Design review: a minibinder for a YCII-related domain-containing protein

Target sequence, possibly one domain of the protein: MFILSLTYKKSNDEADRHMESHLAWVKQGYDGGMFLASGRKVPRTGGMILAKGERSAIEAYVAADPFALHGVADYEIIEVAITTALPQLEDLKG

Starting binder, 63 residues: SDRANALKALDIAAKEPDAEKGLKRIARASKRLMGESKPGSDDYKLAKEIYELAEKKLKELKQ

Structure prediction before any mutation:
Amino acid sequence: MFILSLTYKKSNDEADRHMESHLAWVKQGYDGGMFLASGRKVPRTGGMILAKGERSAIEAYVAADPFALHGVADYEIIEVAITTALPQLEDLKG
Amino acid sequence: SDRANALKALDIAAKEPDAEKGLKRIARASKRLMGESKPGSDDYKLAKEIYELAEKKLKELKQ
């Protein structure tokens, strides 16, 4: 289980210029079964994605994010072994 | 699959206007993970395959 924490390096206006390509990349992450949930940080200093997969696949996919490619954001990739979850979320445990 | 998702990352990077930059980022990340992973592990093997595929695509860009 991975927490993908991205932090903006540029203005929100610059992030918005790459938002369409970023959201297409996000959609493909969901379609591929890698991404489970995502959202904006509060306040909007960046975003967060919950992801599942092997670390080398996660690292490769994150490296291809248009936000990373254009220097809009930096990622912190945090691997978490989930030990406790609600019954309906047992598939997150590892 | 993890491999299928990694192949999609390579495809995305290769289709960008500056494909070299994205493919180099993928190769660099994969090579770092090879050094951090136990030799012969599934993580090492996948990282090595991604690295080799990224390098192959970079070579193809120079043709």
């Amino acid at each position: 289980m991975f927490i993908l924490s991205l932090t903006y390096k540029k203005s929100n206006d610059e992030a918005d210029r790459h938002m369409e390509s970023h959201l297409a990349w996000v959609k493909q992450g969901y379609d591929g079964g890698m991404f489970l949930a995502s959202g904006r940080k509060v306040p909007r200093t960046g975003g967060m994605i919950l992801a599942k997969g092997e670390r080398s696949a996660i690292e490769a996919y994150v490296a291809a994010d248009p936000f990373a490619l254009h220097g809009v954001a930096d990622y912190e990739i945090i691997e978490v072994a989930i030990t406790t979850a609600l019954p309906q979320l047992e598939d997150l445990k590892g | 699959s993890d491999r299928a998702n990694a192949l999609k990352a390579l495809d995305i990077a290769a289709k960008e206007p500056d494909a070299e930059k994205g493919l180099k980022r993928i190769a660099r990340a994969s090579k770092r993970l090879m050094g951090e992973s136990k030799p012969g592990s599934d993580d090492y093997k996948l990282a090595k395959e991604i690295y080799e595929l990224a390098e192959k695509k970079l070579k193809e860009l120079k043709q």

The site is mostly helical. Its central stretch, target R55 to A64, exposes the small residues S56, A57, A60 and A63. Target E54 and E79 lie toward one end, A68, L69 and H70 toward the other, and Q28, G32, M34 and Y61 form a flank. The binder meets this surface with three helices.

All structures and binding effects here come from computation, not measurement. Each candidate makes one swap in the best design so far, called the parent, and is compared with it.

1. Modeling suggests that with D2->L the binder loses much of its affinity. In helix 1 of the parent, D2 rests against target G53, E54 and A57 and hydrogen-bonds to the E54 backbone. Leucine removes an acid from beside the acidic E54, but its side chain cannot make that bond. The candidate has no reliable modelled pose, so the loss of a polar anchor is only a possible explanation.

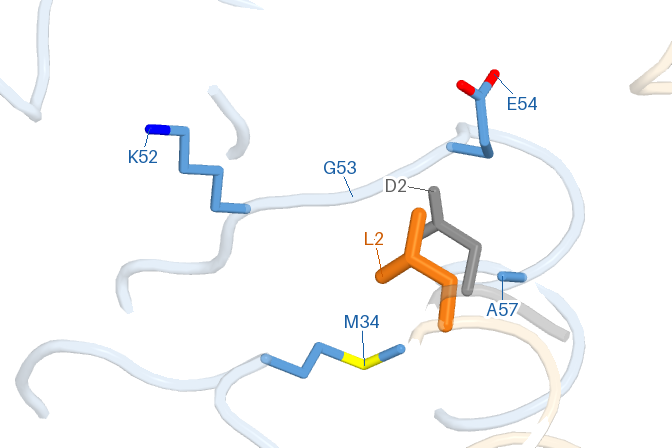
D2->L near target G53, E54 and A57, with the old side chain in gray, the new one in orange and target residues in blue. In every panel, a dashed line is a polar contact in that particular model; only those that persist from model to model count as bonds in the text.

2. D43->R is predicted to bind far more tightly than the parent. In helix 3, D43 holds a negative charge close to target E54. Arginine instead forms salt bridges with target E54 and E79, lies against R55 despite their shared charge, and hydrogen-bonds through its backbone to S56. The close approach of binder D2 to the E54 charge also disappears. Turning repulsion into attraction probably accounts for the gain, and this candidate becomes the parent.

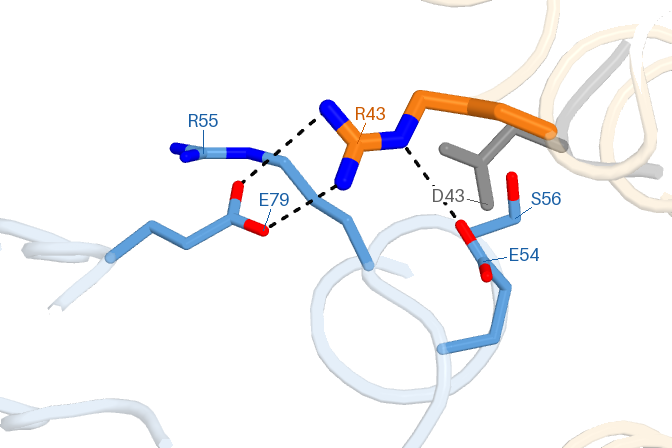
D43->R with target E54, R55, S56 and E79.

3. L33->A is a large predicted regression from the parent. From helix 2, L33 covers target R55, S56 and E59, whereas alanine reaches only S56. Binder R43 also loses its E79 salt bridge and its contacts with R55 and S56. The leucine seems both to fill space against the target helix and to support the arginine's position.

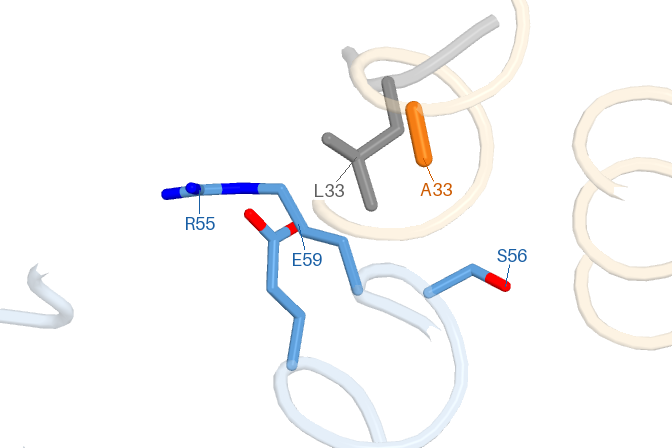
L33->A with target R55, S56 and E59.

4. With D2->Y, modelled affinity falls sharply. The parent's D2 touches target G53 and E54 and bonds to the E54 backbone, while the tyrosine candidate cannot be placed on the target with confidence. Tyrosine can form hydrogen bonds, but its hydroxyl sits much farther out. Together with the leucine result, this suggests that the position suits a short polar side chain.

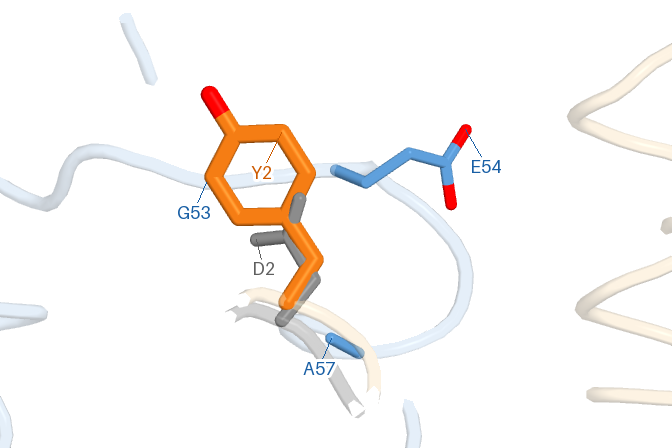
D2->Y with target G53, E54 and A57.

5. N5->L is expected to bind on par with the parent and is not kept. In helix 1, N5 contacts target G32 and M34 and hydrogen-bonds to the G32 backbone. Leucine gives up the bond, keeps both contacts and adds target Y61. Elsewhere, binder E16 and R25 gain hydrogen bonds while K21 and R43 each lose one, and binder I12 leaves Y61. These gains and losses appear to cancel.

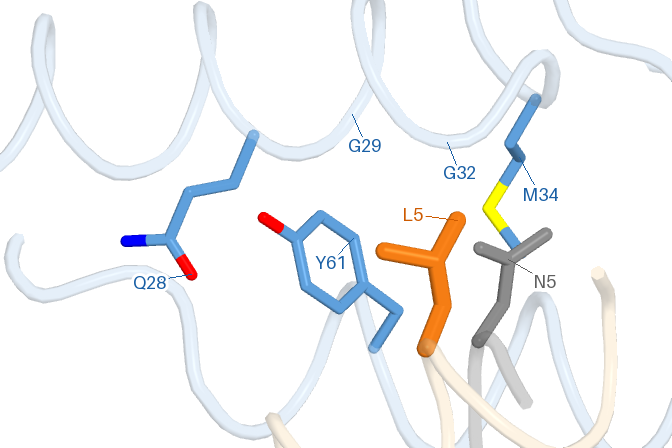
N5->L with target Q28, G32, M34 and Y61.

6. K24->E brings no real predicted change from the parent, which stays. Neither side chain at this helix 2 position makes a lasting contact with the target, and the only addition is binder I12 touching target Q28. The charge reversal probably matters little because it lies outside the interface.

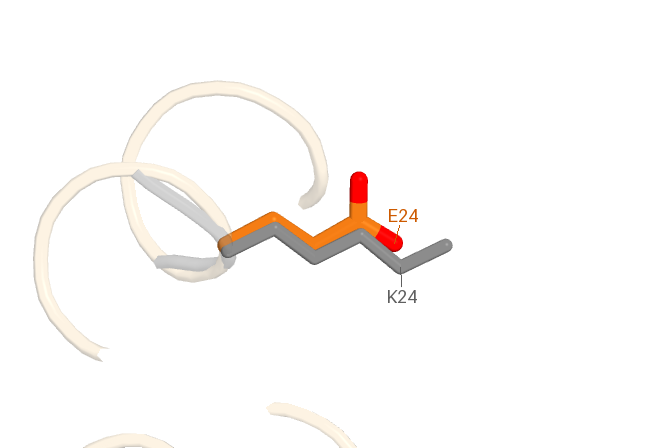
K24->E, with no target residue near enough to draw.

7. Modeling suggests that G22->V costs the binder affinity. In helix 2, G22 only grazes target L69. Valine makes fuller contact there, and binder I26 gains target A63. However, binder K21 loses its bond to the L69 backbone, R25 leaves target A68, and I12 leaves target Y61. A branched side chain in place of glycine may disturb the neighbouring fit by more than its own contact is worth.

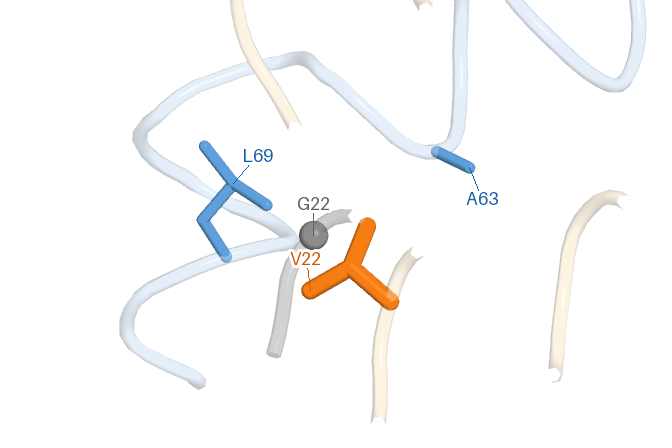
G22->V with target A63 and L69.

8. A9->H is predicted to bind far more loosely than the parent. The A9 methyl group in helix 1 sits against target A60 and Y61. No dependable pose emerges with histidine, so its contacts are unknown. A reasonable inference is that the helices approach too closely here to admit a polar ring.

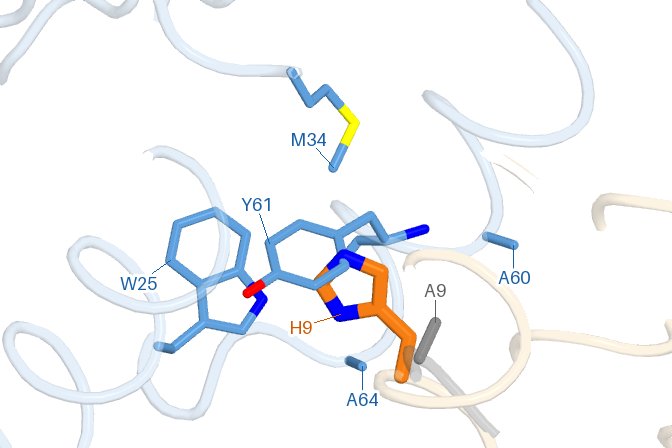
A9->H laid onto the parent's pose, with target W25, M34, A60, Y61 and A64.

9. L46->Y is a computed step back from the parent. In helix 3, L46 lies against target E54 and S56, but tyrosine merely brushes A57, and the binder shifts. Binder S1 and N5 find new contacts on the flank at target G32, Q28 and Y61, while D2 loses its hold on G53 and E54. The larger ring apparently does not fit the space that leucine occupies.

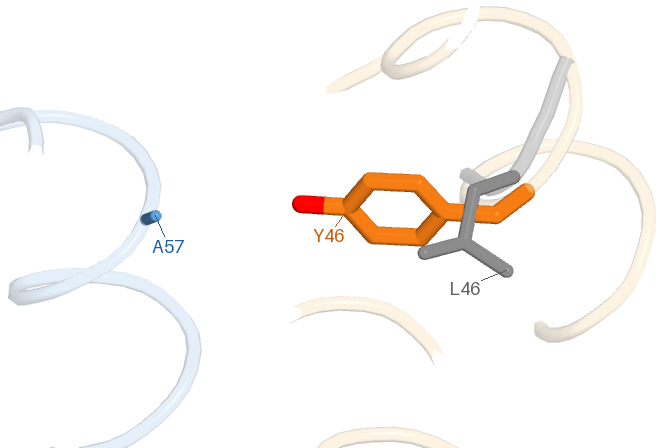
L46->Y beside target A57, with the parent laid onto the new pose.

10. With R43->N, the binder loses affinity in the model. Asparagine hydrogen-bonds to the side chain and backbone of target S56, but it is short and neutral, and the arginine's salt bridges to E54 and E79 are gone. Binder D2 again sits near the E54 charge, and A6 loses target A57. Hydrogen bonds alone seem a poor substitute for charge pairing here.

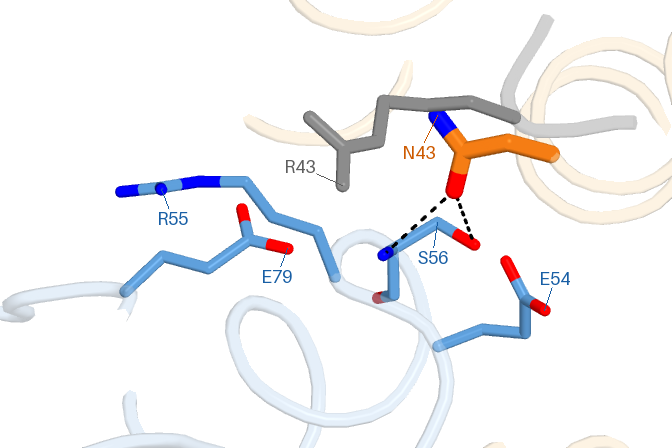
R43->N with target E54, R55, S56 and E79.

11. K21->W is expected to bind more loosely than the parent. In helix 2, K21 donates a hydrogen bond to the backbone of target L69, a residue that tryptophan hardly reaches. Binder I12 also loses target Y61, and R25 loses target A68. Candidate 5 gives up the same K21 bond and I12 contact at no net cost, so the A68 contact, or a lack of compensating packing, may make the difference.

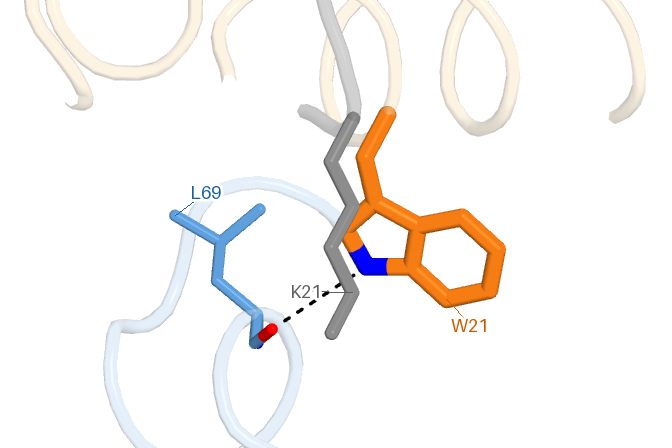
K21->W with target L69.

12. S30->M is a predicted improvement on the parent. In helix 2, S30 has no stable target contact, whereas methionine reaches target S56, E59 and A60. Nearby packing rearranges: binder L46 gains target A57, I26 gives up A60, and I50 gives up S56 and A60. The long, flexible, nonpolar side chain probably covers these mostly small residues better than the isoleucines do. This candidate becomes the parent, carrying both R43 and M30.

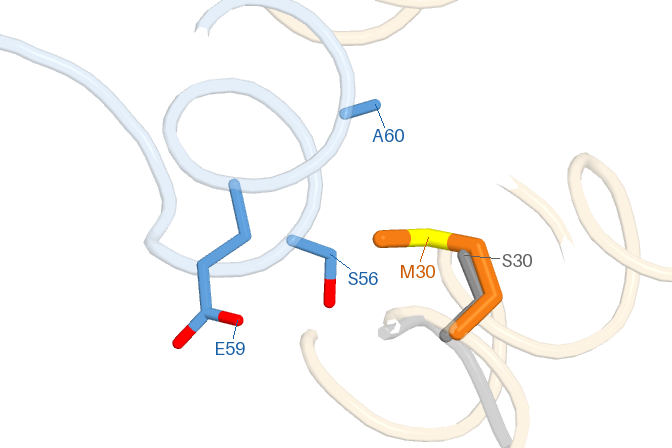
S30->M with target S56, E59 and A60.

13. Modeling suggests that R25->Y lowers affinity. From helix 2, R25 runs along target A68 and L69 and hydrogen-bonds to the A63 backbone. Tyrosine only rests against A63, losing the bond and both other contacts. Its rigid ring may be unable to follow the arginine's path, though this swap alone cannot show which loss matters.

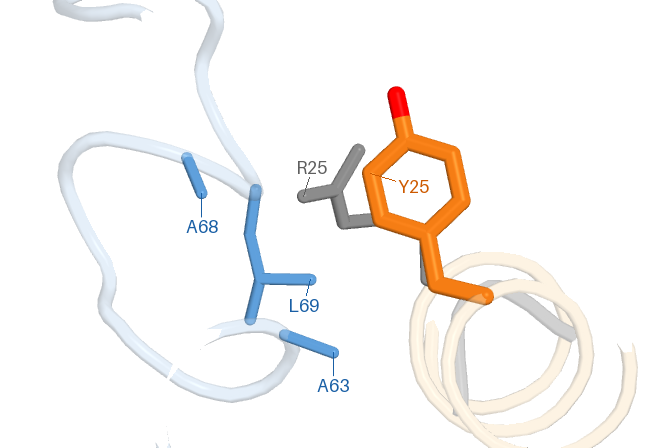
R25->Y with target A63, A68 and L69.

14. K8->R is predicted to bind about as well as the parent and is not kept. In helix 1, K8 touches target Y61, and arginine retains that contact while adding Q28. Both side chains are long and positive, and the extra reach along the flank seems to add little.

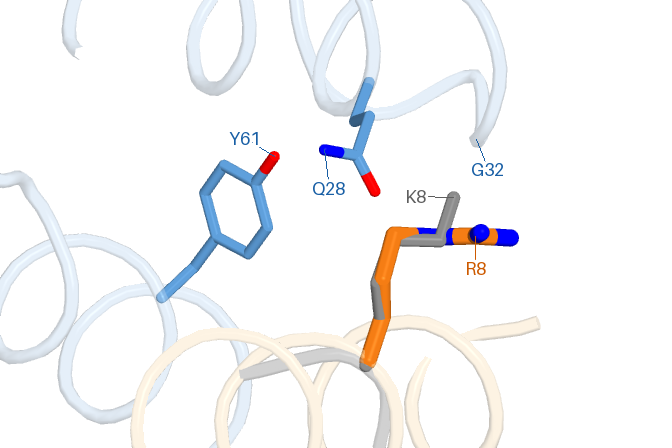
K8->R with target Q28, G32 and Y61.

15. K24->E, now in the parent carrying M30, again leaves computed binding essentially unchanged and is not kept. Neither lysine nor glutamate engages the target steadily, which supports reading this position as outside the interface.

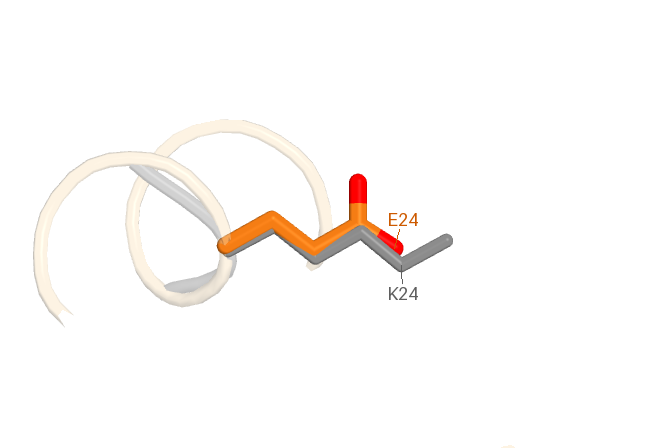
K24->E in the M30 parent, with no target residue close enough to show.

16. With R43->H, modelled affinity drops. Histidine touches and hydrogen-bonds to target E54, but lacks the arginine's two salt bridges and its contacts with R55 and S56. Binder L46 also loses target A57. Histidine is shorter and mostly uncharged at neutral pH, so this result, like that for asparagine, points to a need for reach and positive charge.

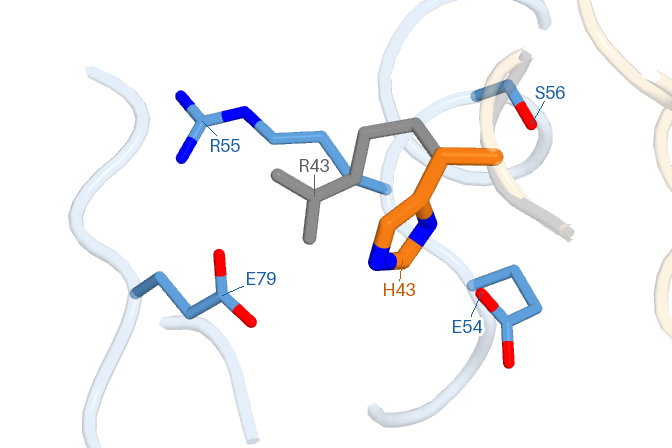
R43->H with target E54, R55, S56 and E79.

17. R25->M shows no clear predicted change from the parent, which stays. Methionine loses the arginine's hydrogen bond to the target A63 backbone but still lies along A68 and L69. Set beside the tyrosine result, this suggests that packing by a long, flexible chain matters more here than the charge or the bond.

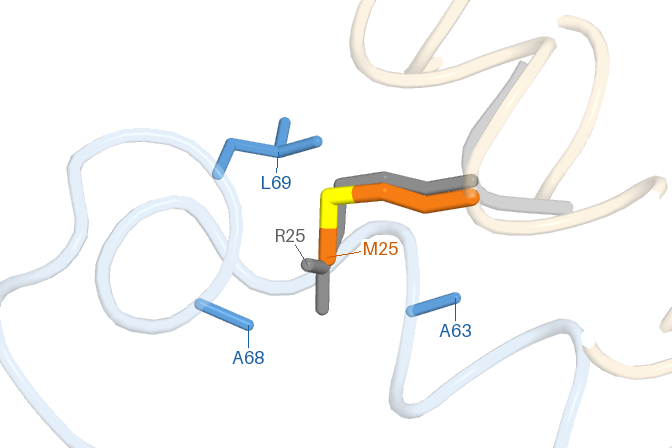
R25->M with target A63, A68 and L69.

The best design is candidate 12, which carries D43->R and S30->M. It is predicted to bind far better than the starting binder, and its interface is modelled with confidence.

Final sequence: SDRANALKALDIAAKEPDAEKGLKRIARAMKRLMGESKPGSDRYKLAKEIYELAEKKLKELKQ

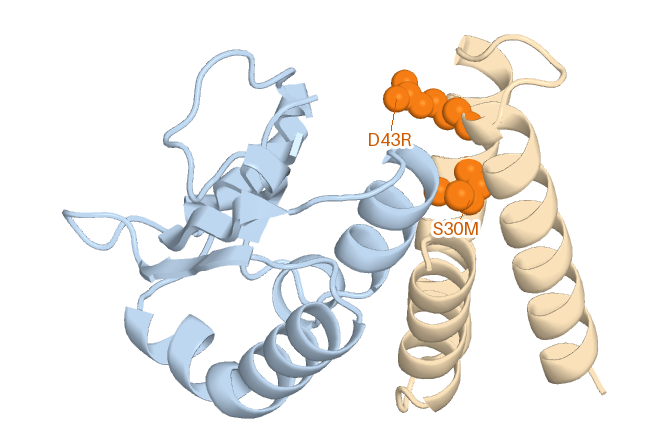
The final complex, with the target in pale blue, the binder in pale orange and the changed side chains, M30 and R43, as orange spheres.

The predictions favor, above all, a long positive side chain at binder position 43, where arginine pairs with target E54 and E79 and outperforms aspartate, asparagine and histidine. They also favor nonpolar, nonaromatic cover over the target's R55 to A60 stretch, supplied by binder M30, L33 and L46. On helix 1 they favor a short hydrogen-bond acceptor at position 2, facing the target E54 backbone, and a small residue at position 9, against target A60 and Y61. Near target A68 and L69, they favor keeping binder K21 and G22, with a long, flexible chain such as arginine or methionine at position 25.

Binder positions 5, 8 and 24 tolerate the swaps tried. The predictions argue against shrinking L33 and against putting rings into fitted positions: those tried at 2, 9, 21, 25, 43 and 46 all weaken modelled binding.